Side-chain swaps in a minibinder against an ATP-cone domain

The chemical problem at this site is that a surface crowded with positive charge also has nonpolar parts to cover. The target, an ATP-cone domain-containing protein from the Patescibacteria group, presents flexible lysines and arginines beside aromatic rings and small helical residues. A binder has to accommodate both kinds of surface while paying for the water it strips from charged groups. All structures and binding effects described here were predicted by a model, and experiments might show otherwise.

Target sequence: MYKVEKKDGTLEDFDRGKIINGAARAGASPEEAEKIADAIETWLPTAAKDNVVNSMVIRTKGLEVFRSLNPEAAAKFESYKKPEA

Starting binder, a helical protein of 92 residues: NNNLDDIEERIEKLLEEVFEKYLEKVPDEDDEEKAEDELPKAAFKALEENFGEYEDDDDVDDLFNFALYEFMQESSSALKEAIEEKKKKKKQ

The two are predicted to dock like this:
């Protein structure tokens, strides 16, 4: 089973439901959220090292898929993540 | 998840306070577009100042971004209405 390496260095089991919930909160439709989760799960074997994937890498992948499915919604969500620092 | 629910509620209350204080300081119609740009900056700064203990928490980071997105979606029309109300008082 895949593990997610968190920013604090701890490991957490990969949770598809967490991906779906986060996508929905970012403005994805239910169908889009399922597709994002599917794409991440399909991609995990290629991204993982010893069944571990970094949380930021998963987040980046999820946004990438969201942009491909619904570029307008993804851009709107990303616009409110500004500014940095 | 129960800890995240409590943290989220605290975030939402803080963002309401940020919005109310920002409205007190928005002066005129020329600042309307600037307000849409500045409000999320003020909100994010307040979150960092009040929730610094969660600096290395991925889940709280995500909560910040989700709550800010939802806050801006809900606040945009209310912000415009408040600015219009100030314009009406000055117009008369």
């Amino acid at each position: 089973m895949y593990k997610v390496e968190k920013k604090d260095g701890t490991l957490e089991d990969f949770d598809r439901g967490k991906i779906i919930n986060g996508a929905a909160r970012a403005g994805a439709s239910p169908e889009e959220a399922e597709k994002i989760a599917d794409a991440i799960e399909t991609w995990l074997p290629t991204a993982a090292k010893d069944n571990v994937v970094n949380s930021m890498v998963i987040r980046t992948k999820g946004l990438e898929v969201f942009r491909s499915l619904n570029p307008e919604a993804a851009a709107k969500f990303e616009s409110y993540k500004k500014p940095e620092a | 998840n129960n800890n995240l629910d409590d943290i989220e509620e605290r975030i939402e209350k803080l963002l309401e306070e940020v919005f109310e204080k920002y409205l007190e300081k928005v002066p005129d119609e020329d600042d309307e577009e600037k307000a849409e740009d500045e409000l999320p900056k003020a909100a994010f700064k307040a979150l960092e100042e009040n929730f610094g203990e969660y600096e290395d928490d991925d889940d709280v980071d995500d909560l910040f971004n989700f709550a800010l997105y939802e806050f801006m979606q809900e606040s945009s029309s209310a912000l415009k209405e408040a600015i219009e109300e100030k314009k009406k008082k000055k117009k008369q």

Each design was compared with the parent sequence, meaning the best binder found up to that point. All swaps were in the binder.

Design 1. Phe44Trp and Glu48Asp were made in helix 2, and Asp62Met in helix 3. Phe44 had grazed target Pro83, Glu48 had lacked a steady partner, and Asp62 had formed a salt bridge with target Arg59. The design was a better predicted binder and became the parent sequence. Trp44 lay along target Lys81, Lys82 and Pro83 and hydrogen-bonded to the Tyr80 backbone, while Asp48 paired with Lys82. Met62 rested against Arg59, which gained a salt bridge from binder Asp61, and binder Pro40 and Leu68 met target Tyr80. The larger indole, with its hydrogen-bond donor, plausibly suited this loop, although no swap was tested alone.

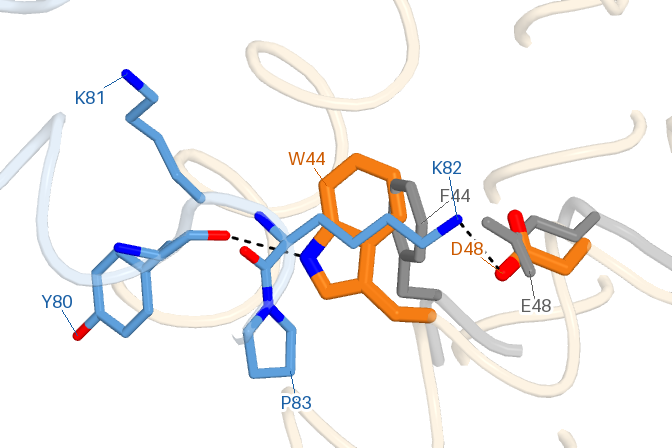
Phe44Trp and Glu48Asp with target Tyr80, Lys81, Lys82 and Pro83; in close-ups, old side chains are gray, new ones orange and target residues blue. Here and below, any dashes link polar atoms that lie close in one sampled model; the text counts only contacts that most of the models share.

Design 2. Glu36Lys altered a helix 2 residue then without a steady contact, and Glu55Ala a loop residue that brushed target Lys7. Predicted binding was essentially unchanged, and neither swap was kept. Lys36 only skimmed target Tyr80, as Ala55 did Lys7, so both charges were probably peripheral.

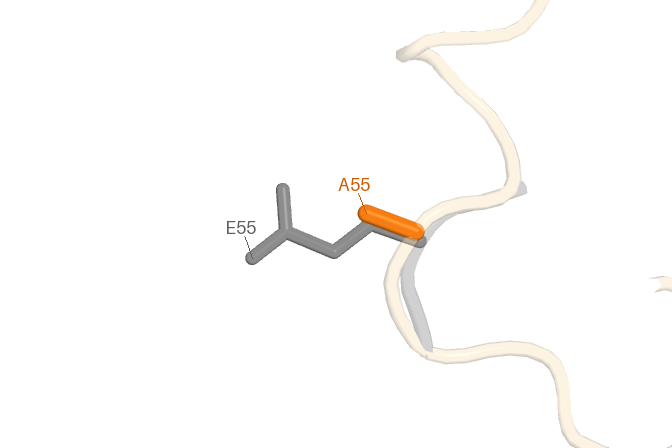
Glu55Ala, with no target residue near enough to draw.

Design 3. Asp6Ala in helix 1 accompanied Gln73Val in helix 3. Asp6 had no lasting contact, whereas Gln73 leaned on target Lys76. This was neither a better nor a poorer predicted binder, and the parent sequence stood. Neither new residue engaged the target, suggesting that the glutamine contact was dispensable.

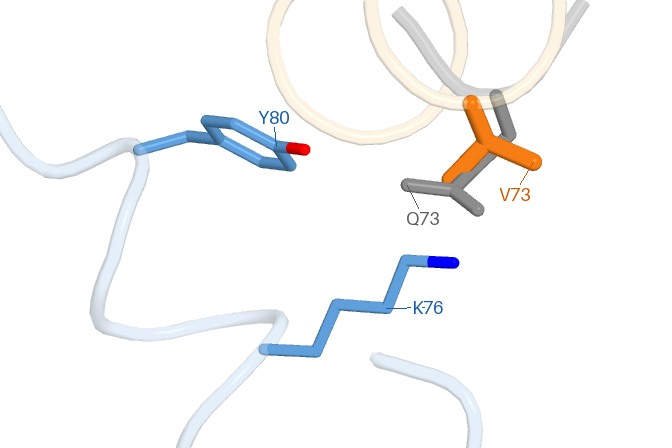
Gln73Val with target Lys76 and Tyr80.

Design 4. Glu8Val, Lys41Arg and Phe66Trp affected helices 1, 2 and 3, respectively. Glu8 had paired with target Arg25, Lys41 had grazed Pro83, and Phe66 had covered Gly22, Arg25 and Phe77. A far poorer predicted binder resulted and was discarded. The complex could not be modelled reliably, leaving no new contacts to interpret. Loss of the salt bridge or crowding by the indole could have been responsible.

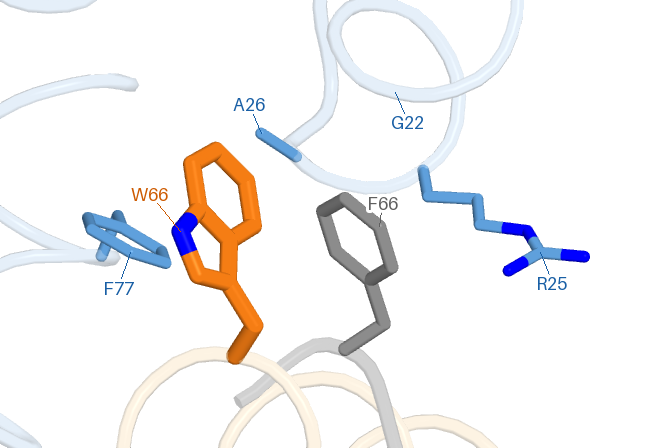
Phe66Trp with target Gly22, Arg25, Ala26 and Phe77.

Design 5. Pro40Asn replaced a helix 2 proline that sat against target Tyr80. This single swap gave a better predicted binder and was carried forward. Asn40 still met Tyr80, while binder Leu68 eased away from it, so the contacts did not explain the gain. Restoring the backbone NH that proline lacks may have favored the helix.

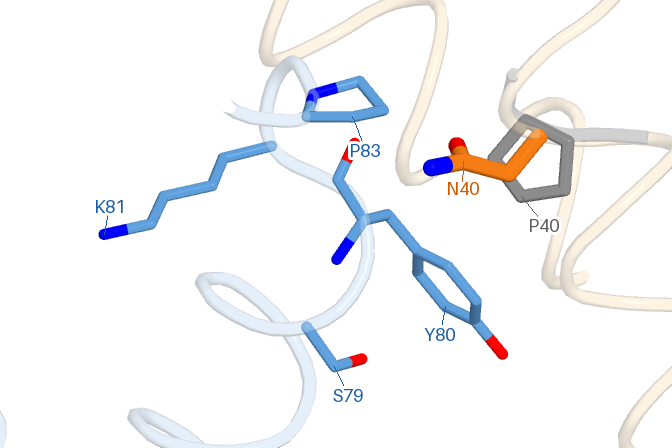
Pro40Asn with target Ser79, Tyr80, Lys81 and Pro83.

Design 6. Asp58Phe changed a helix 3 residue that nestled against target Lys6 and Lys7 and hydrogen-bonded to Ser55 and the Lys7 backbone. The design was set aside as a poorer predicted binder. The pose shifted, placing Phe58 against target Ile19, Gly22 and Arg59. Binder Leu4 and Asp5 reached Arg25 and Glu55 paired with Lys7, but binder Asn40 lost Tyr80 and Asp59 lost Lys6. A ring unable to make the original hydrogen bonds had apparently removed a polar anchor.

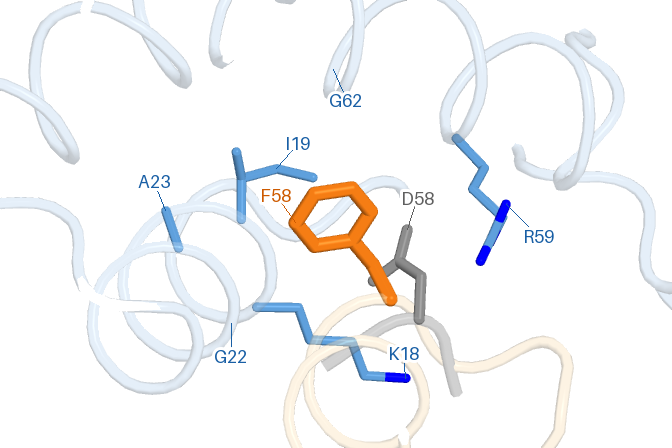
Asp58Phe, with the old binder overlaid on the new pose, beside target Lys18, Ile19, Gly22, Ala23, Arg59 and Gly62.

Design 7. Leu68Val and Tyr69Phe were adjacent in helix 3. Leu68 was at the fringe of target Tyr80, and Tyr69 lay among Ala26, Lys76, Phe77 and Tyr80. Together they made a better predicted binder, which became the parent sequence. Val68 remained marginal, while Phe69 retained the tyrosine's neighbors and added Arg25. Removing a hydroxyl from largely nonpolar surroundings may have lowered the cost of burial, though the valine could also have contributed.

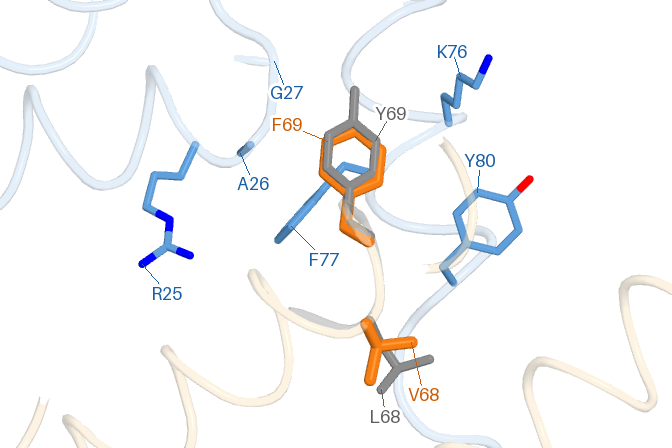
Tyr69Phe and Leu68Val with target Arg25, Ala26, Gly27, Lys76, Phe77 and Tyr80.

Design 8. Glu55Ala was combined with Ser76Glu and Lys87Glu in helix 3. Glu55 had brushed target Lys7, and the others had no regular partners. The design was a comparable predicted binder and was not retained. Binder Glu76 formed a salt bridge with target Lys76, Ala55 still brushed Lys7, and Glu87 stayed free. The new ion pair may have been too exposed to water to add much.

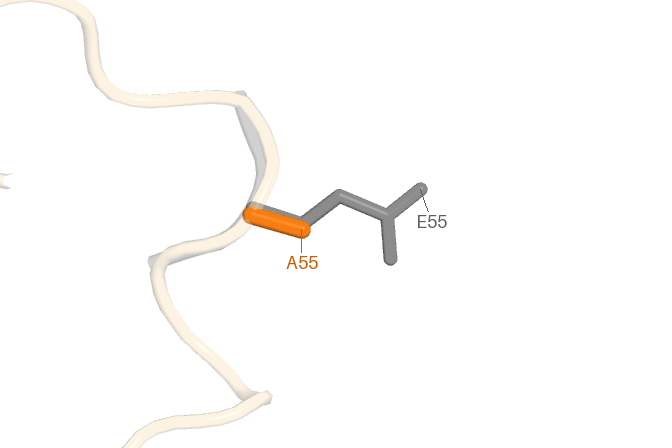
Glu55Ala, with no target residue in drawing range.

Design 9. Glu55Asp shortened the loop side chain at the edge of target Lys7. Predicted binding stayed level, so the parent sequence remained. Asp55 made the same faint contact, consistent with a position that demanded little.

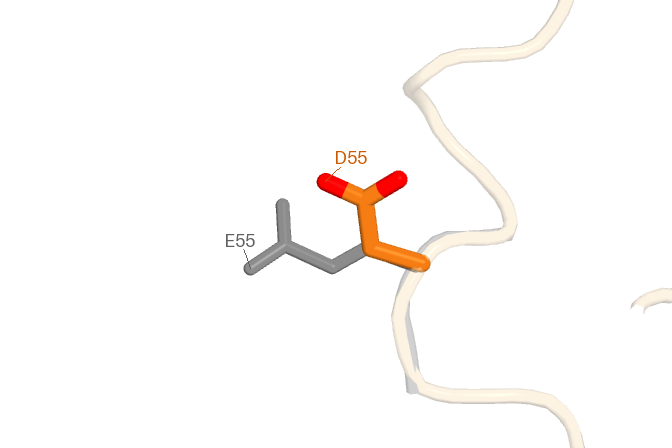
Glu55Asp, with no target residue close enough to show.

Design 10. Ala42Leu in helix 2 joined Glu85Ala and Lys88Gly near the end of helix 3, all at positions without steady target contact. The result was an equivalent predicted binder and was not adopted. The replacements also stayed clear of the target, which probably accounted for their neutrality.

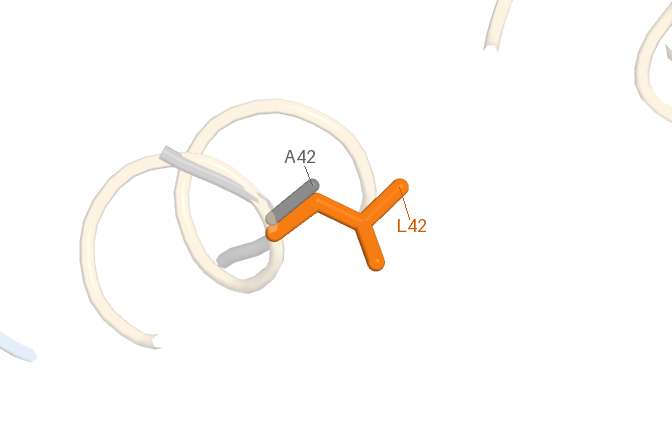
Ala42Leu, with no target residue near enough to include.

Design 11. Ser76Glu was made alone, at a serine with no consistent partner. Again the parent sequence stayed, as the predicted binding hardly moved. This time binder Glu76 merely grazed target Lys76, suggesting that the salt bridge of design 8 was not a dependable one.

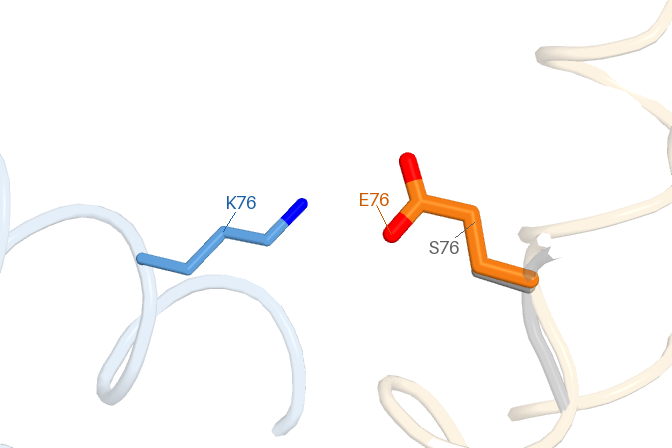
Binder Ser76Glu with target Lys76.

Design 12. Asp61Ala and Leu63Met lay in helix 3, where Asp61 paired with target Arg59 and Leu63 lightly touched Arg25. They yielded a poorer predicted binder and were dropped. Neither replacement held a target contact. The lost salt bridge was the likelier cause, since Met62 could not balance the charge of Arg59, but an effect of Met63 was not excluded.

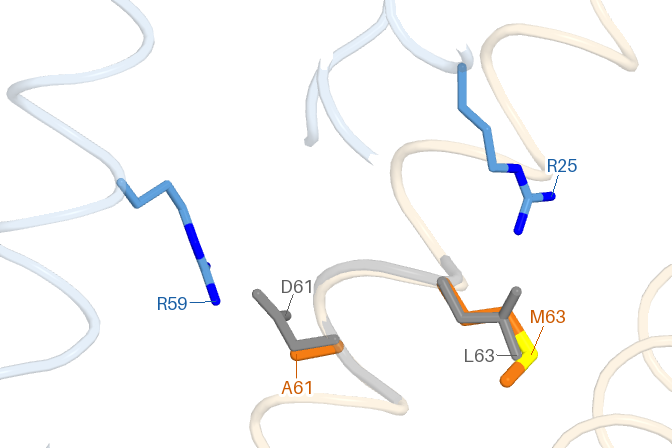
Asp61Ala and Leu63Met with target Arg25 and Arg59.

Design 13. Glu9Lys reversed a helix 1 charge that had no steady partner on the target. No better or poorer as a predicted binder, the design was not kept. Lys9 likewise made no contact, and was presumably too remote to be repelled appreciably.

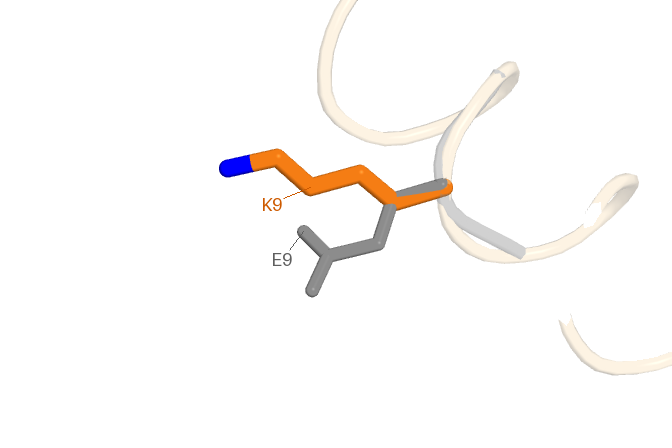
Glu9Lys, with no target residue close enough to draw.

Design 14. Glu36Ala, Asp56Glu and Phe69His were introduced together. Glu36 by then lay against target Tyr80 and hydrogen-bonded to it, loop residue Asp56 skirted Lys7 and Asp8, and Phe69 occupied the patch around Phe77. The combination was a poorer predicted binder, leaving the parent sequence in place. Ala36 lost Tyr80, and Glu56 remained peripheral. His69 hydrogen-bonded to the Arg25 backbone and kept Ala26, Phe77 and Tyr80, but not Lys76. Binder Gln73 met that lysine instead, and Asp61 paired with Lys7. The more polar ring, the lost Tyr80 hydrogen bond, or both may have outweighed these additions.

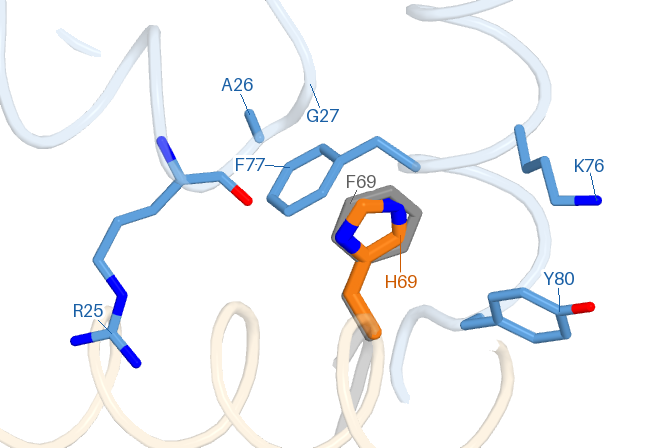
Phe69His with target Arg25, Ala26, Gly27, Lys76, Phe77 and Tyr80.

Design 15. Glu36Ile, Asp58Glu and Phe66Gln altered the residues that contacted, respectively, target Tyr80; Lys6, Lys7 and Ser55; and Gly22, Arg25 and Phe77. A poorer predicted binder emerged and was not carried forward. Glu58 preserved the aspartate's contacts and added a salt bridge with Arg59. Gln66 hydrogen-bonded to Arg25 but left Gly22 and Phe77, and Ile36 scarcely reached Tyr80. Binder Phe69 also met Gly27, and Asp59 was no longer close to the like-charged target Glu12. Reduced nonpolar cover at position 66 was a plausible cause, though position 36 could have shared in it.

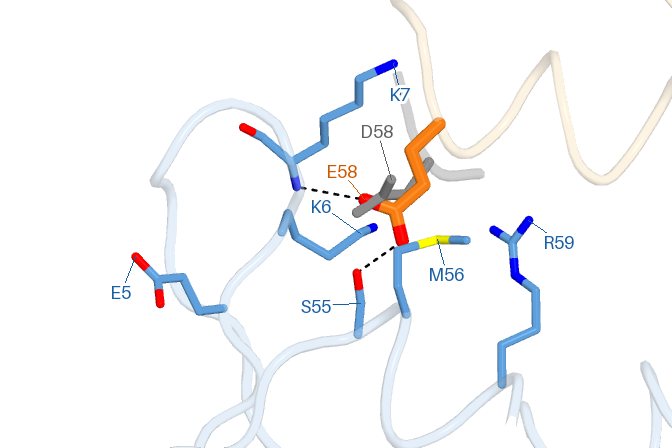
Asp58Glu with target Glu5, Lys6, Lys7, Ser55, Met56 and Arg59.

Design 16. Lys41Arg and Glu55Asn replaced residues in glancing contact with target Pro83 and Lys7, respectively. The design matched the parent sequence as a predicted binder and did not replace it. Arg41 settled against Pro83, Asn55 stayed marginal, and binder Asp61 paired with Lys7. Tolerance of Arg41 here suggested that the loss in design 4 arose from Glu8Val, Phe66Trp or both.

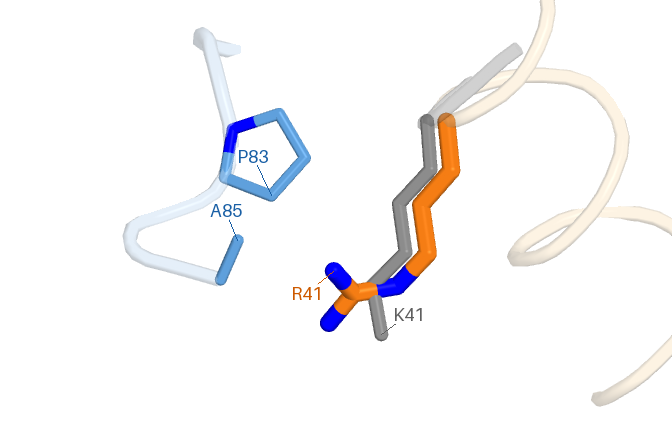
Lys41Arg with target Pro83 and Ala85.

Design 17. Asp58Glu, Phe69Glu and Met72Val all lay in helix 3. Asp58 had hydrogen-bonded to target Lys7 and Ser55, Phe69 had filled the patch around Phe77, and Met72 had rested on Tyr80. This was a much poorer predicted binder and was rejected. No trustworthy binding arrangement was obtained. Because Glu58 had kept its contacts in design 15, suspicion fell mainly on placing a carboxylate in the nonpolar patch, perhaps compounded by shortening Met72.

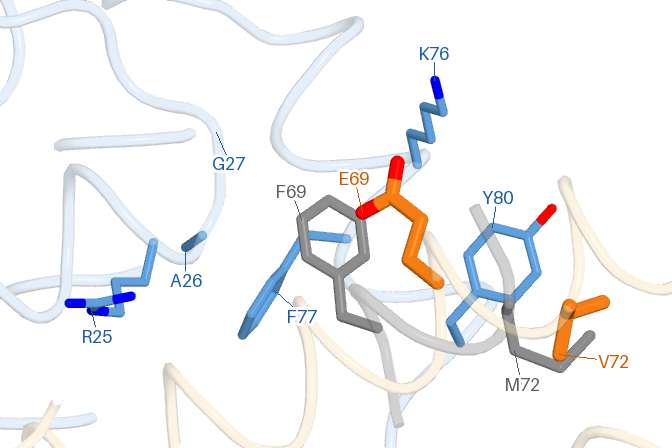
Phe69Glu and Met72Val with target Arg25, Ala26, Gly27, Lys76, Phe77 and Tyr80.

Design 7 was the best overall, a far better predicted binder than the start, with a confidently modelled interface. It carried Pro40Asn, Phe44Trp, Glu48Asp, Asp62Met, Leu68Val and Tyr69Phe.

Final sequence: NNNLDDIEERIEKLLEEVFEKYLEKVPDEDDEEKAEDELNKAAWKALDENFGEYEDDDDVDMLFNFAVFEFMQESSSALKEAIEEKKKKKKQ

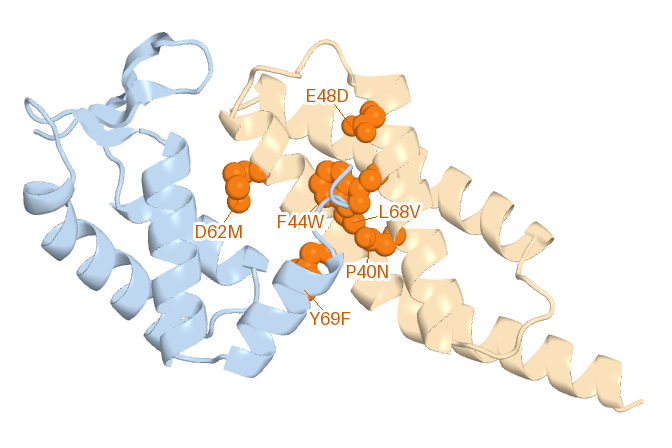
The final complex, with the target pale blue, the binder pale orange and side chains that differ from the start as orange spheres.

The predictions favored a nonpolar center bordered by acidic groups. Binder Phe66 and Phe69 covered the target surface around Gly22, Ala26 and Phe77, while Glu36, Asn40 and Met72 surrounded Tyr80. Trp44 supplied a broad ring and a hydrogen-bond donor for the Tyr80 to Pro83 segment. Binder Asp58 provided a hydrogen-bond acceptor for target Ser55 and the Lys7 backbone. Salt bridges joined binder Asp61 to Arg59 (also flanked by Met62), Asp48 to Lys82, Asp59 to Lys6 and Lys18, and Glu8 and Glu70 to Arg25, although their individual worth was not isolated.

The predictions disfavored phenylalanine at binder position 58 and preferred asparagine to proline at 40. Less certainly, since these swaps came in groups, they argued against polar residues at 66 or 69, a larger ring at 66, and removal of the acids at 8 or 61. Changing charge at peripheral positions such as 9, 55 and 76 offered no predicted benefit, even against so basic a target.